Researcher: The target is the protein annotated as Bacteriocin-protection, YdeI or OmpD-Associated.

Target sequence: MGVLDDGERVRAADAATWRAWLAENHADSKGTWLVRGRKGFAHLHIPYEDAIRQALCFGWIDGPVRVFDDETSGLWFAPRRASSGWAGTNNARVEILEAAGQLEAAGIRAIEIAKTNGTWTMLDGPEALIEPPEFATALDAVPEARAAWDGFPPSVRTYGLTQIASAKRPETRTARIARIVSEAAAGRRP

Starting minibinder: DESDDEEKEQFAQLFLHVQQKVRENPKDEALIKELKELEDETPDYVLEVDEDGNPAVKKKEDAQ

Predicted structure:
């Protein structure tokens, strides 16, 4: 059943309540909805910064959002997958948490895994919109693709660069580059 | 059929990526517009997570 429709819902109005749930459940749960107030009901929910910092302490990460009703939405939290790249904002958050002695063993392990497998820095280039040379060359070879790519929003370009960076095999990286260039030449995003 | 699954997975990842960018930058009007445009391009889709924890999408008609 791993469908969001059946996901457990946790109501936590502050960081301490959310941390207590994570401490009890992080090792056995496959994910949960953190219930939050919608616009106009912000006093009914934990701030995002507090929620993500507590999750990172236990090696968890945020995922999709879903609207439940006029007053509430859910933010999905689940254990971070080992293959998941680390956004620079989360690098910064865990450095602060580590200096404050707030990381739990699971959070420390998530960082160690990421530093060992390369996902700790994997997103640095994509977030800086740095084109790998092979990709830049392929784009430049197709003027329509280069023009379309340069016109895509930064977030879309970051996403495409992330797909290239996350490819572990050279064949996969080459195929993703070719597809992104081909789609851009047709005016379509990655 | 394999290309359809690949396209759905790629869209789910992009959709989640932009949701996360808005979450990190909730006053960034350009990011909010990007998210709105993705929603408008795919009005028949909702985000979900499969049993393995991967981002996924499903058509709203399949929820009936």
């Amino acid at each position: 059943m791993g469908v969001l429709d059946d996901g457990e819902r946790v109501r936590a109005a502050d960081a301490a309540t959310w941390r207590a749930w994570l401490a009890e459940n992080h090792a056995d749960s496959k994910g949960t909805w953190l219930v939050r107030g919608r616009k106009g009901f912000a006093h009914l929910h934990i701030p995002y910064e507090d929620a993500i910092r507590q999750a990172l302490c236990f090696g968890w990460i945020d995922g999709p959002v879903r609207v439940f009703d006029d007053e509430t939405s859910g933010l999905w939290f689940a254990p971070r997958r080992a293959s998941s790249g680390w956004a620079g904002t989360n690098n910064a958050r865990v450095e602060i948490l580590e200096a404050a002695g707030q990381l739990e063993a699971a959070g420390i392990r998530a960082i160690e895994i990421a530093k060992t497998n390369g996902t700790w820095t994997m997103l640095d280039g994509p977030e800086a919109l740095i084109e790998p040379p092979e990709f830049a060359t392929a784009l430049d070879a197709v003027p329509e693709a280069r023009a379309a790519w340069d016109g895509f929003p930064p977030s879309v370009r970051t996403y495409g660069l992330t797909q290239i960076a996350s490819a572990k095999r050279p064949e996969t990286r080459t195929a993703r580059i070719a597809r992104i260039v081909s789609e851009a030449a047709a005016g379509r995003r990655p | 059929d394999e290309s359809d699954d690949e396209e759905k997975e790629q869209f789910a990842q992009l959709f989640l990526h932009v949701q996360q960018k808005v979450r990190e930058n909730p006053k960034d009007e350009a990011l909010i517009k990007e998210l709105k445009e993705l929603e408008d391009e795919t009005p028949d889709y909702v985000l979900e997570v499969d049993e393995d924890g991967n981002p996924a999408v499903k058509k709203k008609e399949d929820a009936q």

Modeller: All structures and binding effects here are computed estimates, untested by experiment.

Researcher: What does tyrosine in place of the binder's Lys21 do? That lysine, in the first helix, only grazes the target's Ser155.

Modeller: It is predicted to be severely damaging. No reliable bound arrangement emerges, so there are no new contacts to interpret. A rigid ring may not fit where a flexible lysine does. The starting design remains the current lead.

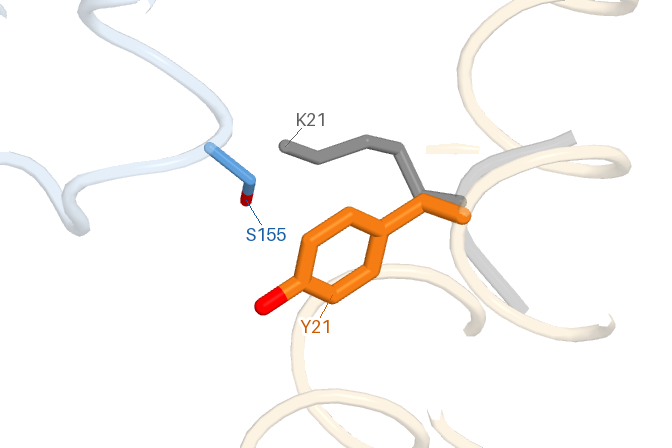
Tyrosine in place of Lys21 near the target's Ser155, with the old side chain gray, the new one orange and target residues blue. Each close-up shows one of several predicted models, with close polar atoms joined by dashes; the text goes by what most predictions agree on, which may be fewer bonds.

Researcher: And glycine in place of Gln13? In the same helix, this glutamine rests against the target's Tyr159 and hydrogen-bonds to its Gln163.

Modeller: This mutant outperforms the starting design in silico and becomes the current lead. Gly13 loses the hydrogen bond and makes only faint contact with Tyr159. Glycine usually destabilizes helices, so the gain is not obvious from the contacts, though removing the side chain may let the helix sit more comfortably.

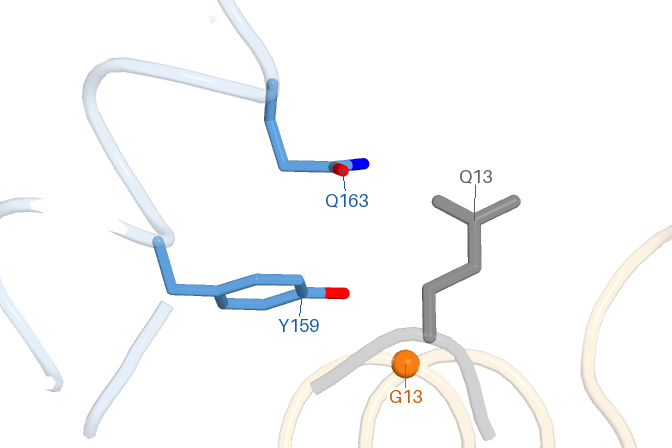
Glycine in place of Gln13, beside the target's Tyr159 and Gln163.

Researcher: What about glutamate in place of Gln10, lysine in place of Leu14 and tyrosine in place of Leu47? Gln10 hydrogen-bonds to the target's Arg179, and Leu14 lies against its Val156, Tyr159 and Arg189. Leu47, in the first strand, covers the target's Pro64 and forms a backbone hydrogen bond to its Arg66.

Modeller: Together they are predicted to be highly damaging and are dropped. Glu10 gains a salt bridge to Arg179, but Lys14 keeps only Tyr159 of its old partners while reaching the target's Pro190 backbone. Tyr47 loses the backbone bond, and the binder's Glu41 and Glu48 lose their salt bridges. A charge in leucine's nonpolar spot could be costly, though no substitution can be singled out.

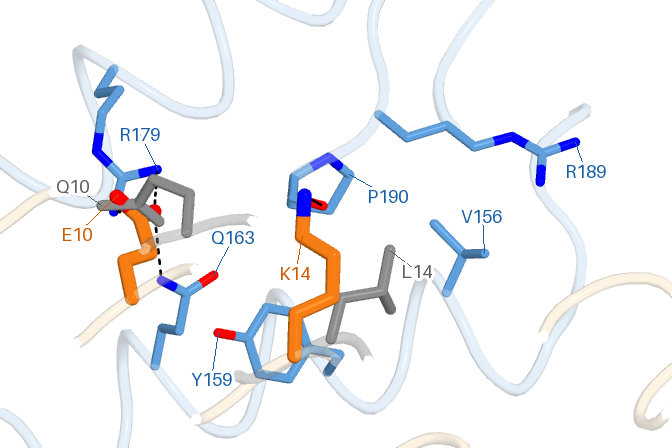
Lysine in place of Leu14 and glutamate in place of Gln10, with target residues including Val156, Tyr159, Arg179 and Arg189.

Researcher: How does tyrosine in place of Glu41 fare? From the second helix, that glutamate forms a salt bridge with the target's Arg189.

Modeller: It underperforms the current lead in silico. Tyr41 finds no lasting partner, and the binder's Leu47 and Glu48 also lose contacts. A neutral ring probably cannot replace the charge pairing, and Glu41 stays.

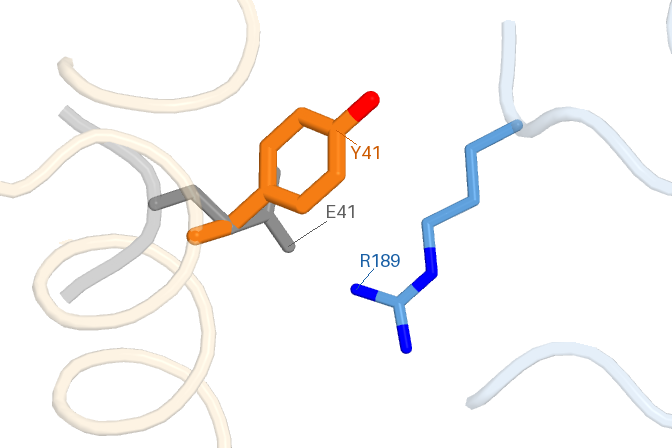
Tyrosine in place of Glu41, near the target's Arg189.

Researcher: Suppose we combine phenylalanine in place of Gln20, arginine in place of Glu24 and glycine in place of Val46. Gln20 brushes the target's Asp62 and Gly63, and Val46 its Arg66. Glu24 hydrogen-bonds to the target's Thr89 and pairs with its Arg93.

Modeller: That mutant underperforms drastically in silico, with no trustworthy complex, and is discarded. Arg24 would put a positive charge opposite Arg93, a plausible source of repulsion, but the added ring or a more flexible strand could also contribute.

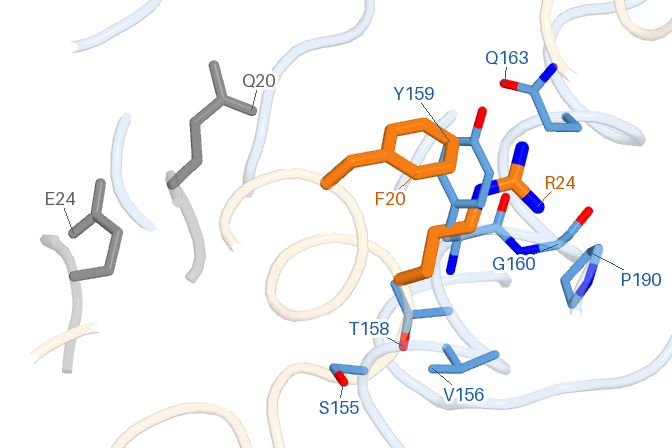
Arginine in place of Glu24 and phenylalanine in place of Gln20, overlaid on the earlier pose, with target residues including Ser155, Tyr159 and Gln163.

Researcher: What of leucine in place of Glu6, isoleucine in place of Val46 and tryptophan in place of Ala63? The originals make only glancing contacts: Glu6 with the target's Arg179, Val46 with its Arg66, and Ala63 with its Asp5 and Arg66.

Modeller: The set is predicted to be damaging, so the current lead stands. Leu6 and Ile46 hold no stable contact, and Trp63 remains peripheral. The binder's Leu47 loses its backbone bond and its Leu16 leaves the target's Gly63. The added hydrophobic bulk seems to find little to bury against, but the individual effects are unresolved.

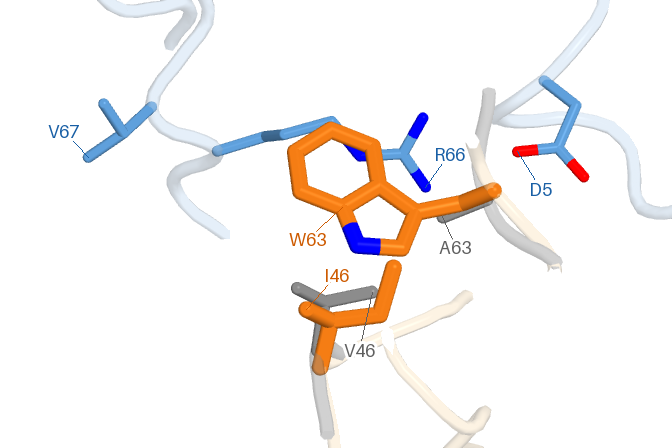
Tryptophan in place of Ala63 and isoleucine in place of Val46, with the target's Asp5, Arg66 and Val67.

Researcher: And glutamine in place of Arg23? This first-helix arginine lies against the target's Tyr48 and Leu75, forms a salt bridge with its Asp62 and hydrogen-bonds to its Gly63 backbone.

Modeller: It is predicted to be tolerated, with no real gain, so Arg23 stays. Gln23 keeps the Tyr48 contact and hydrogen-bonds to the target's Arg36, while the binder's Glu24 gains a bond to Tyr48. These may compensate for the lost salt bridge.

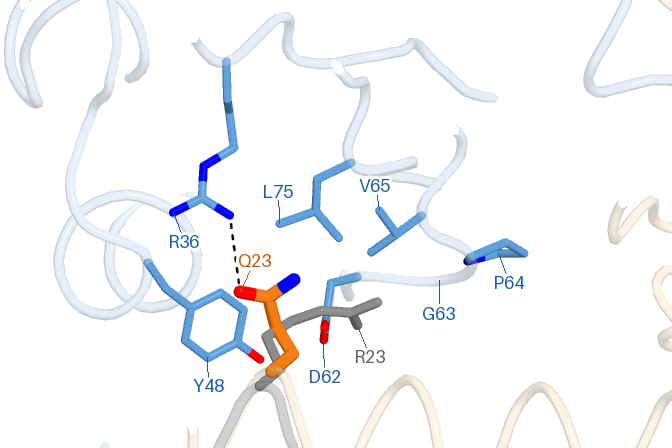
Glutamine in place of Arg23, among target residues including Arg36, Tyr48, Asp62 and Leu75.

Researcher: What happens with lysine in place of Glu9, a first-helix residue with no persistent target contact?

Modeller: The substitution is predicted to be advantageous and joins Gly13 in the current lead. Lys9 has no persistent contact either, so the interface does not explain the gain. A positive charge might ease repulsion along the binder's very acidic N-terminal stretch.

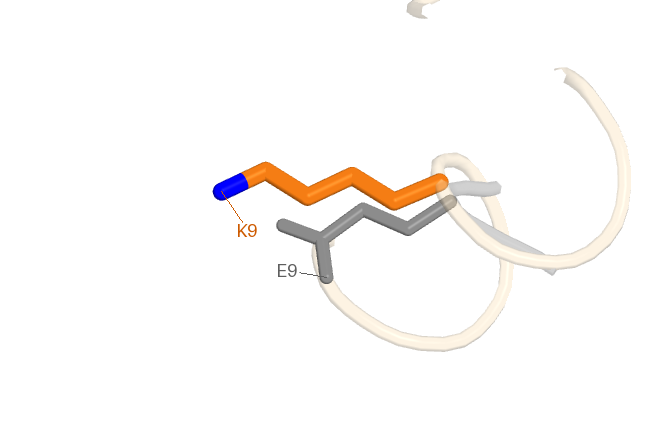
Lysine in place of Glu9, with no target residue close enough to draw.

Researcher: Consider proline in place of both Leu16 and Glu24, plus leucine in place of Ala63. Leu16 sits on the target's Gly63 and Pro64, Glu24 engages its Thr89 and Arg93, and the binder's Ala63 skims the target's Asp5 and Arg66.

Modeller: Severe damage is predicted, and the mutant is set aside without a credible docking position. Proline lacks the backbone hydrogen that a helix needs, so these prolines probably distort the main binding helix, although their effects cannot be separated from that of Leu63.

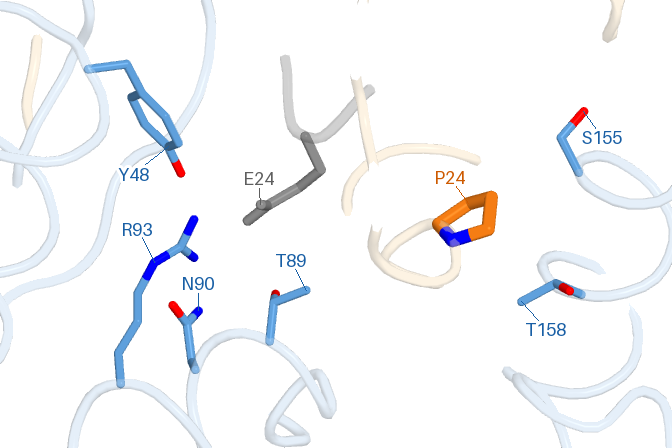
Proline in place of Glu24, overlaid on the earlier pose, with target residues including Tyr48, Thr89 and Arg93.

Researcher: How about arginine in place of Gln10, aspartate in place of Glu24 and glycine in place of Glu48? Gln10 now leans on the target's Arg179, and Glu24 still meets its Thr89 and Arg93. Glu48, in the first strand, contacts the target's Gly2 through Leu4 and pairs with its Arg66, but lies near its negative Asp5.

Modeller: In silico this matches the current lead, which is kept. Arg10 forms a backbone hydrogen bond to the target's Tyr159, and Asp24 retains glutamate's partners. Gly48 gives up both the favorable contacts and the like-charge pairing. The binder's Leu47 loses its backbone bond, while its Val49 reaches the target's Trp76, so gains and losses may cancel.

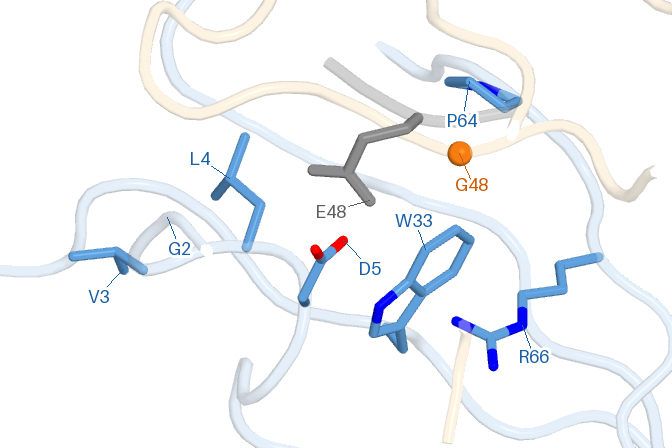
Glycine in place of Glu48, with target residues including Leu4, Asp5, Trp33, Pro64 and Arg66.

Researcher: What about aspartate in place of Glu24 alone, facing the target's Thr89 and Arg93?

Modeller: It is predicted to be neutral and is not adopted. Asp24 preserves the hydrogen bond and the salt bridge, suggesting that either acidic side chain can reach these partners.

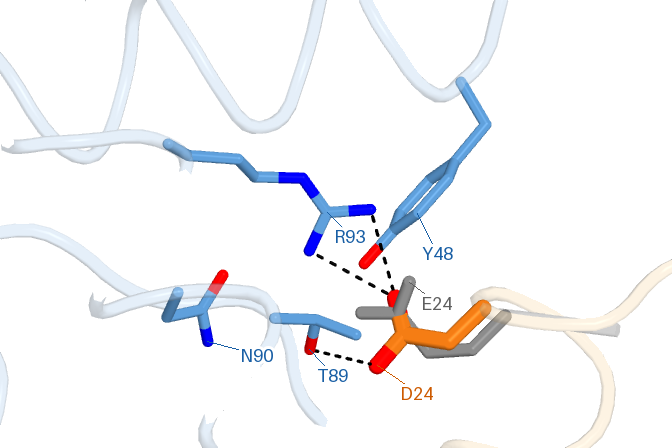
Aspartate in place of Glu24, with the target's Tyr48, Thr89, Asn90 and Arg93.

Researcher: And arginine in place of Gln10 alone, where glutamine rests on the target's Arg179?

Modeller: Performance in silico is essentially unchanged, and the current lead stays. Arg10 lies against Arg179 and makes the backbone bond to the target's Tyr159. That contact may offset the cost of bringing positive charges together.

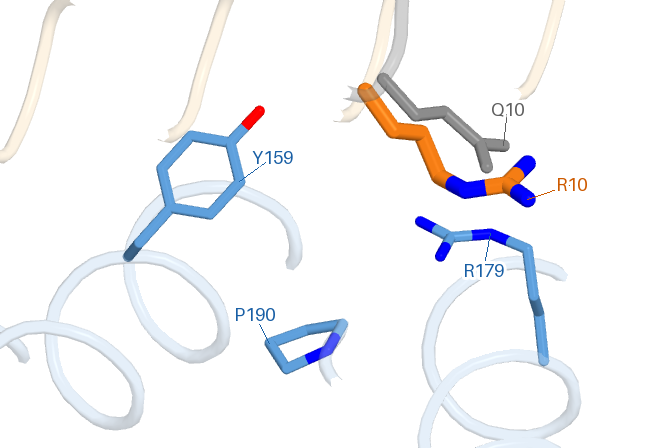
Arginine in place of Gln10, with the target's Tyr159, Arg179 and Pro190.

Researcher: What does tyrosine in place of Gly53 do? This second-strand glycine only just reaches the target's Arg81.

Modeller: It is predicted to be tolerated, without improving on the current lead, and is left out. Tyr53 lies against Arg81 and hydrogen-bonds to it through the backbone. There appears to be room for a ring, but little reward.

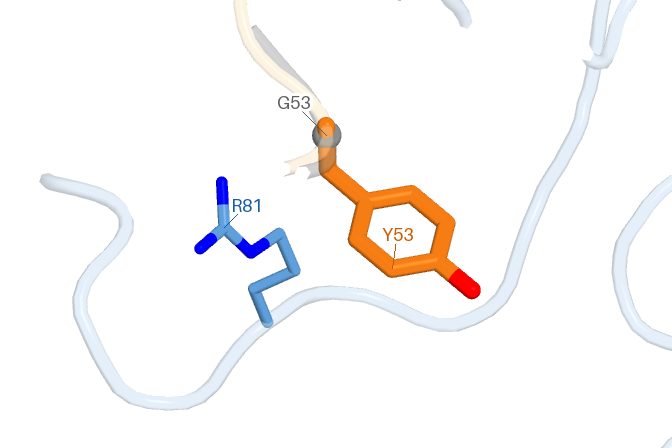
Tyrosine in place of Gly53, beside the target's Arg81.

Researcher: And tyrosine in place of Asp52, the neighboring loop residue whose backbone hydrogen-bonds to the target's Arg81?

Modeller: No appreciable change is predicted, so Asp52 remains. Tyr52 makes the same bond, and a backbone interaction probably depends little on the side chain.

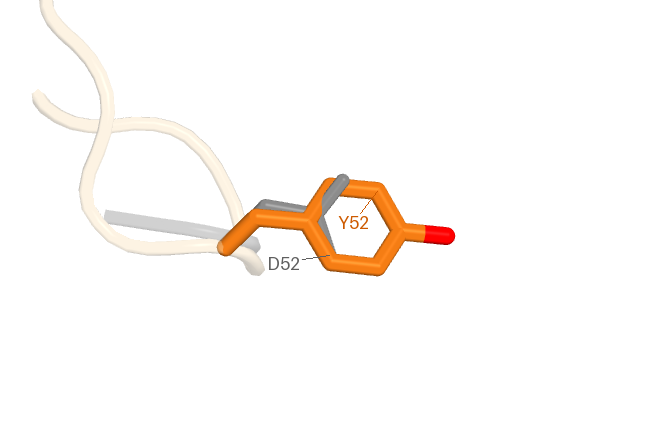
Tyrosine in place of Asp52, with no target residue drawn.

Researcher: What about alanine in place of Leu14, which nestles against the target's Val156, Tyr159 and Arg189?

Modeller: The mutant underperforms in silico, and leucine stays. Ala14 touches only Tyr159, and the binder's Glu41 loses its salt bridge to Arg189. Leucine likely fills this patch and helps position Arg189, which would also fit the loss of that bridge in the Lys14 mutant.

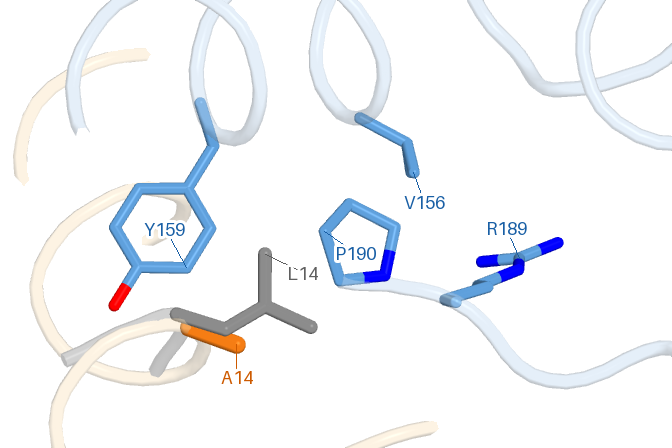
Alanine in place of Leu14, with the target's Val156, Tyr159, Arg189 and Pro190.

Researcher: Take methionine in place of Leu14, tyrosine in place of Leu16 and glutamine in place of Leu31. Leu14 fills that same patch, Leu16 covers the target's Gly63 and Pro64, and Leu31, in the second helix, grazes its Ser155.

Modeller: This combination falls far below the current lead in silico and is dropped. Met14 trades the target's Arg189 for Pro190, Tyr16 adds a hydrogen bond to the target's Asp62 backbone, and Gln31 bonds to Ser155. Meanwhile the binder's Leu47 and Glu48 lose contacts. The new hydrogen bonds may not repay disturbed packing, though the responsible substitution is unclear.

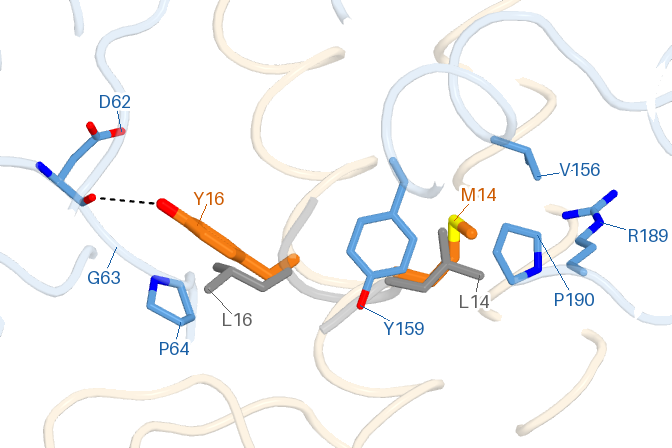
Methionine in place of Leu14 and tyrosine in place of Leu16, with target residues including Asp62, Pro64, Val156 and Tyr159.

Researcher: What about arginine in place of Gln10, glycine in place of Glu48 and methionine in place of Val57? Gln10 rests on the target's Arg179, and Glu48 contacts its N-terminus and Arg66. Val57, in the second strand, has no regular target partner.

Modeller: The combination is predicted to be advantageous and becomes the current lead. Arg10 again bonds to the target's Tyr159, Gly48 makes only light contacts, and Met57 has no steady partner. The binder's His17 adds packing with the target's Ser155, and its Val49 with the target's Asp5 and Trp76. Similar changes appeared in the neutral mutant carrying Arg10, Asp24 and Gly48, so contacts do not fully explain the gain. Met57 may help the fold, but its effect is never isolated.

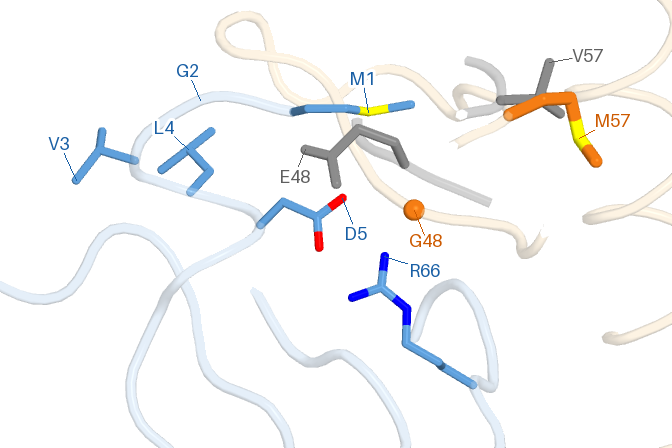
Glycine in place of Glu48 and methionine in place of Val57, with target residues including Leu4, Asp5 and Arg66.

Researcher: Which design is best overall?

Modeller: That last mutant, carrying Lys9, Arg10, Gly13, Gly48 and Met57. It far outperforms the start in silico, with a confidently modelled interface.

Final sequence: DESDDEEKKRFAGLFLHVQQKVRENPKDEALIKELKELEDETPDYVLGVDEDGNPAMKKKEDAQ

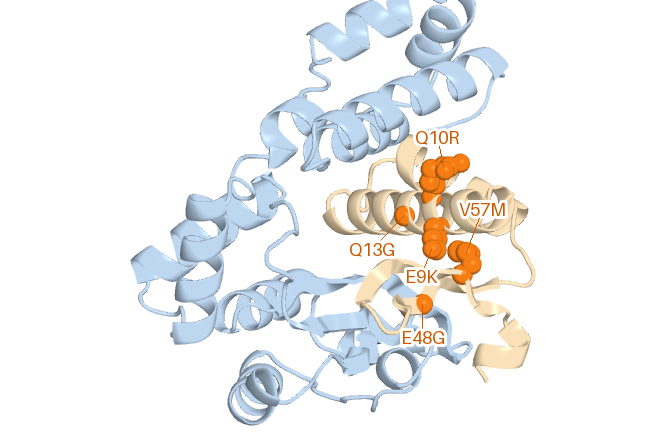
The final complex, with the target pale blue, the binder pale orange and side chains that differ from the start as orange spheres.

Researcher: So what does this target want from a binder?

Modeller: The predictions favor an intact first helix with leucine at binder position 14 against the target's Val156, Tyr159 and Arg189, glycine over glutamine at 13, and lysine over glutamate at 9. Acidic side chains suit binder position 41, facing the target's Arg189, and position 24, facing its Thr89 and Arg93, where either length serves.

The modelled interface also rests on the binder's nonpolar Leu16, Leu47 and Val49 around the target's Pro64, and on its polar His17 and Glu34 near the target's Ser155, though none is varied alone. Binder positions 10, 23, 52 and 53 allow some variety.

The predictions argue against tyrosine at binder position 21 or 41 and against shrinking Leu14. Less certainly, since they appear only in combinations, they disfavor helix prolines, positive charge at 14 or 24, and extra hydrophobic bulk at the interface edge.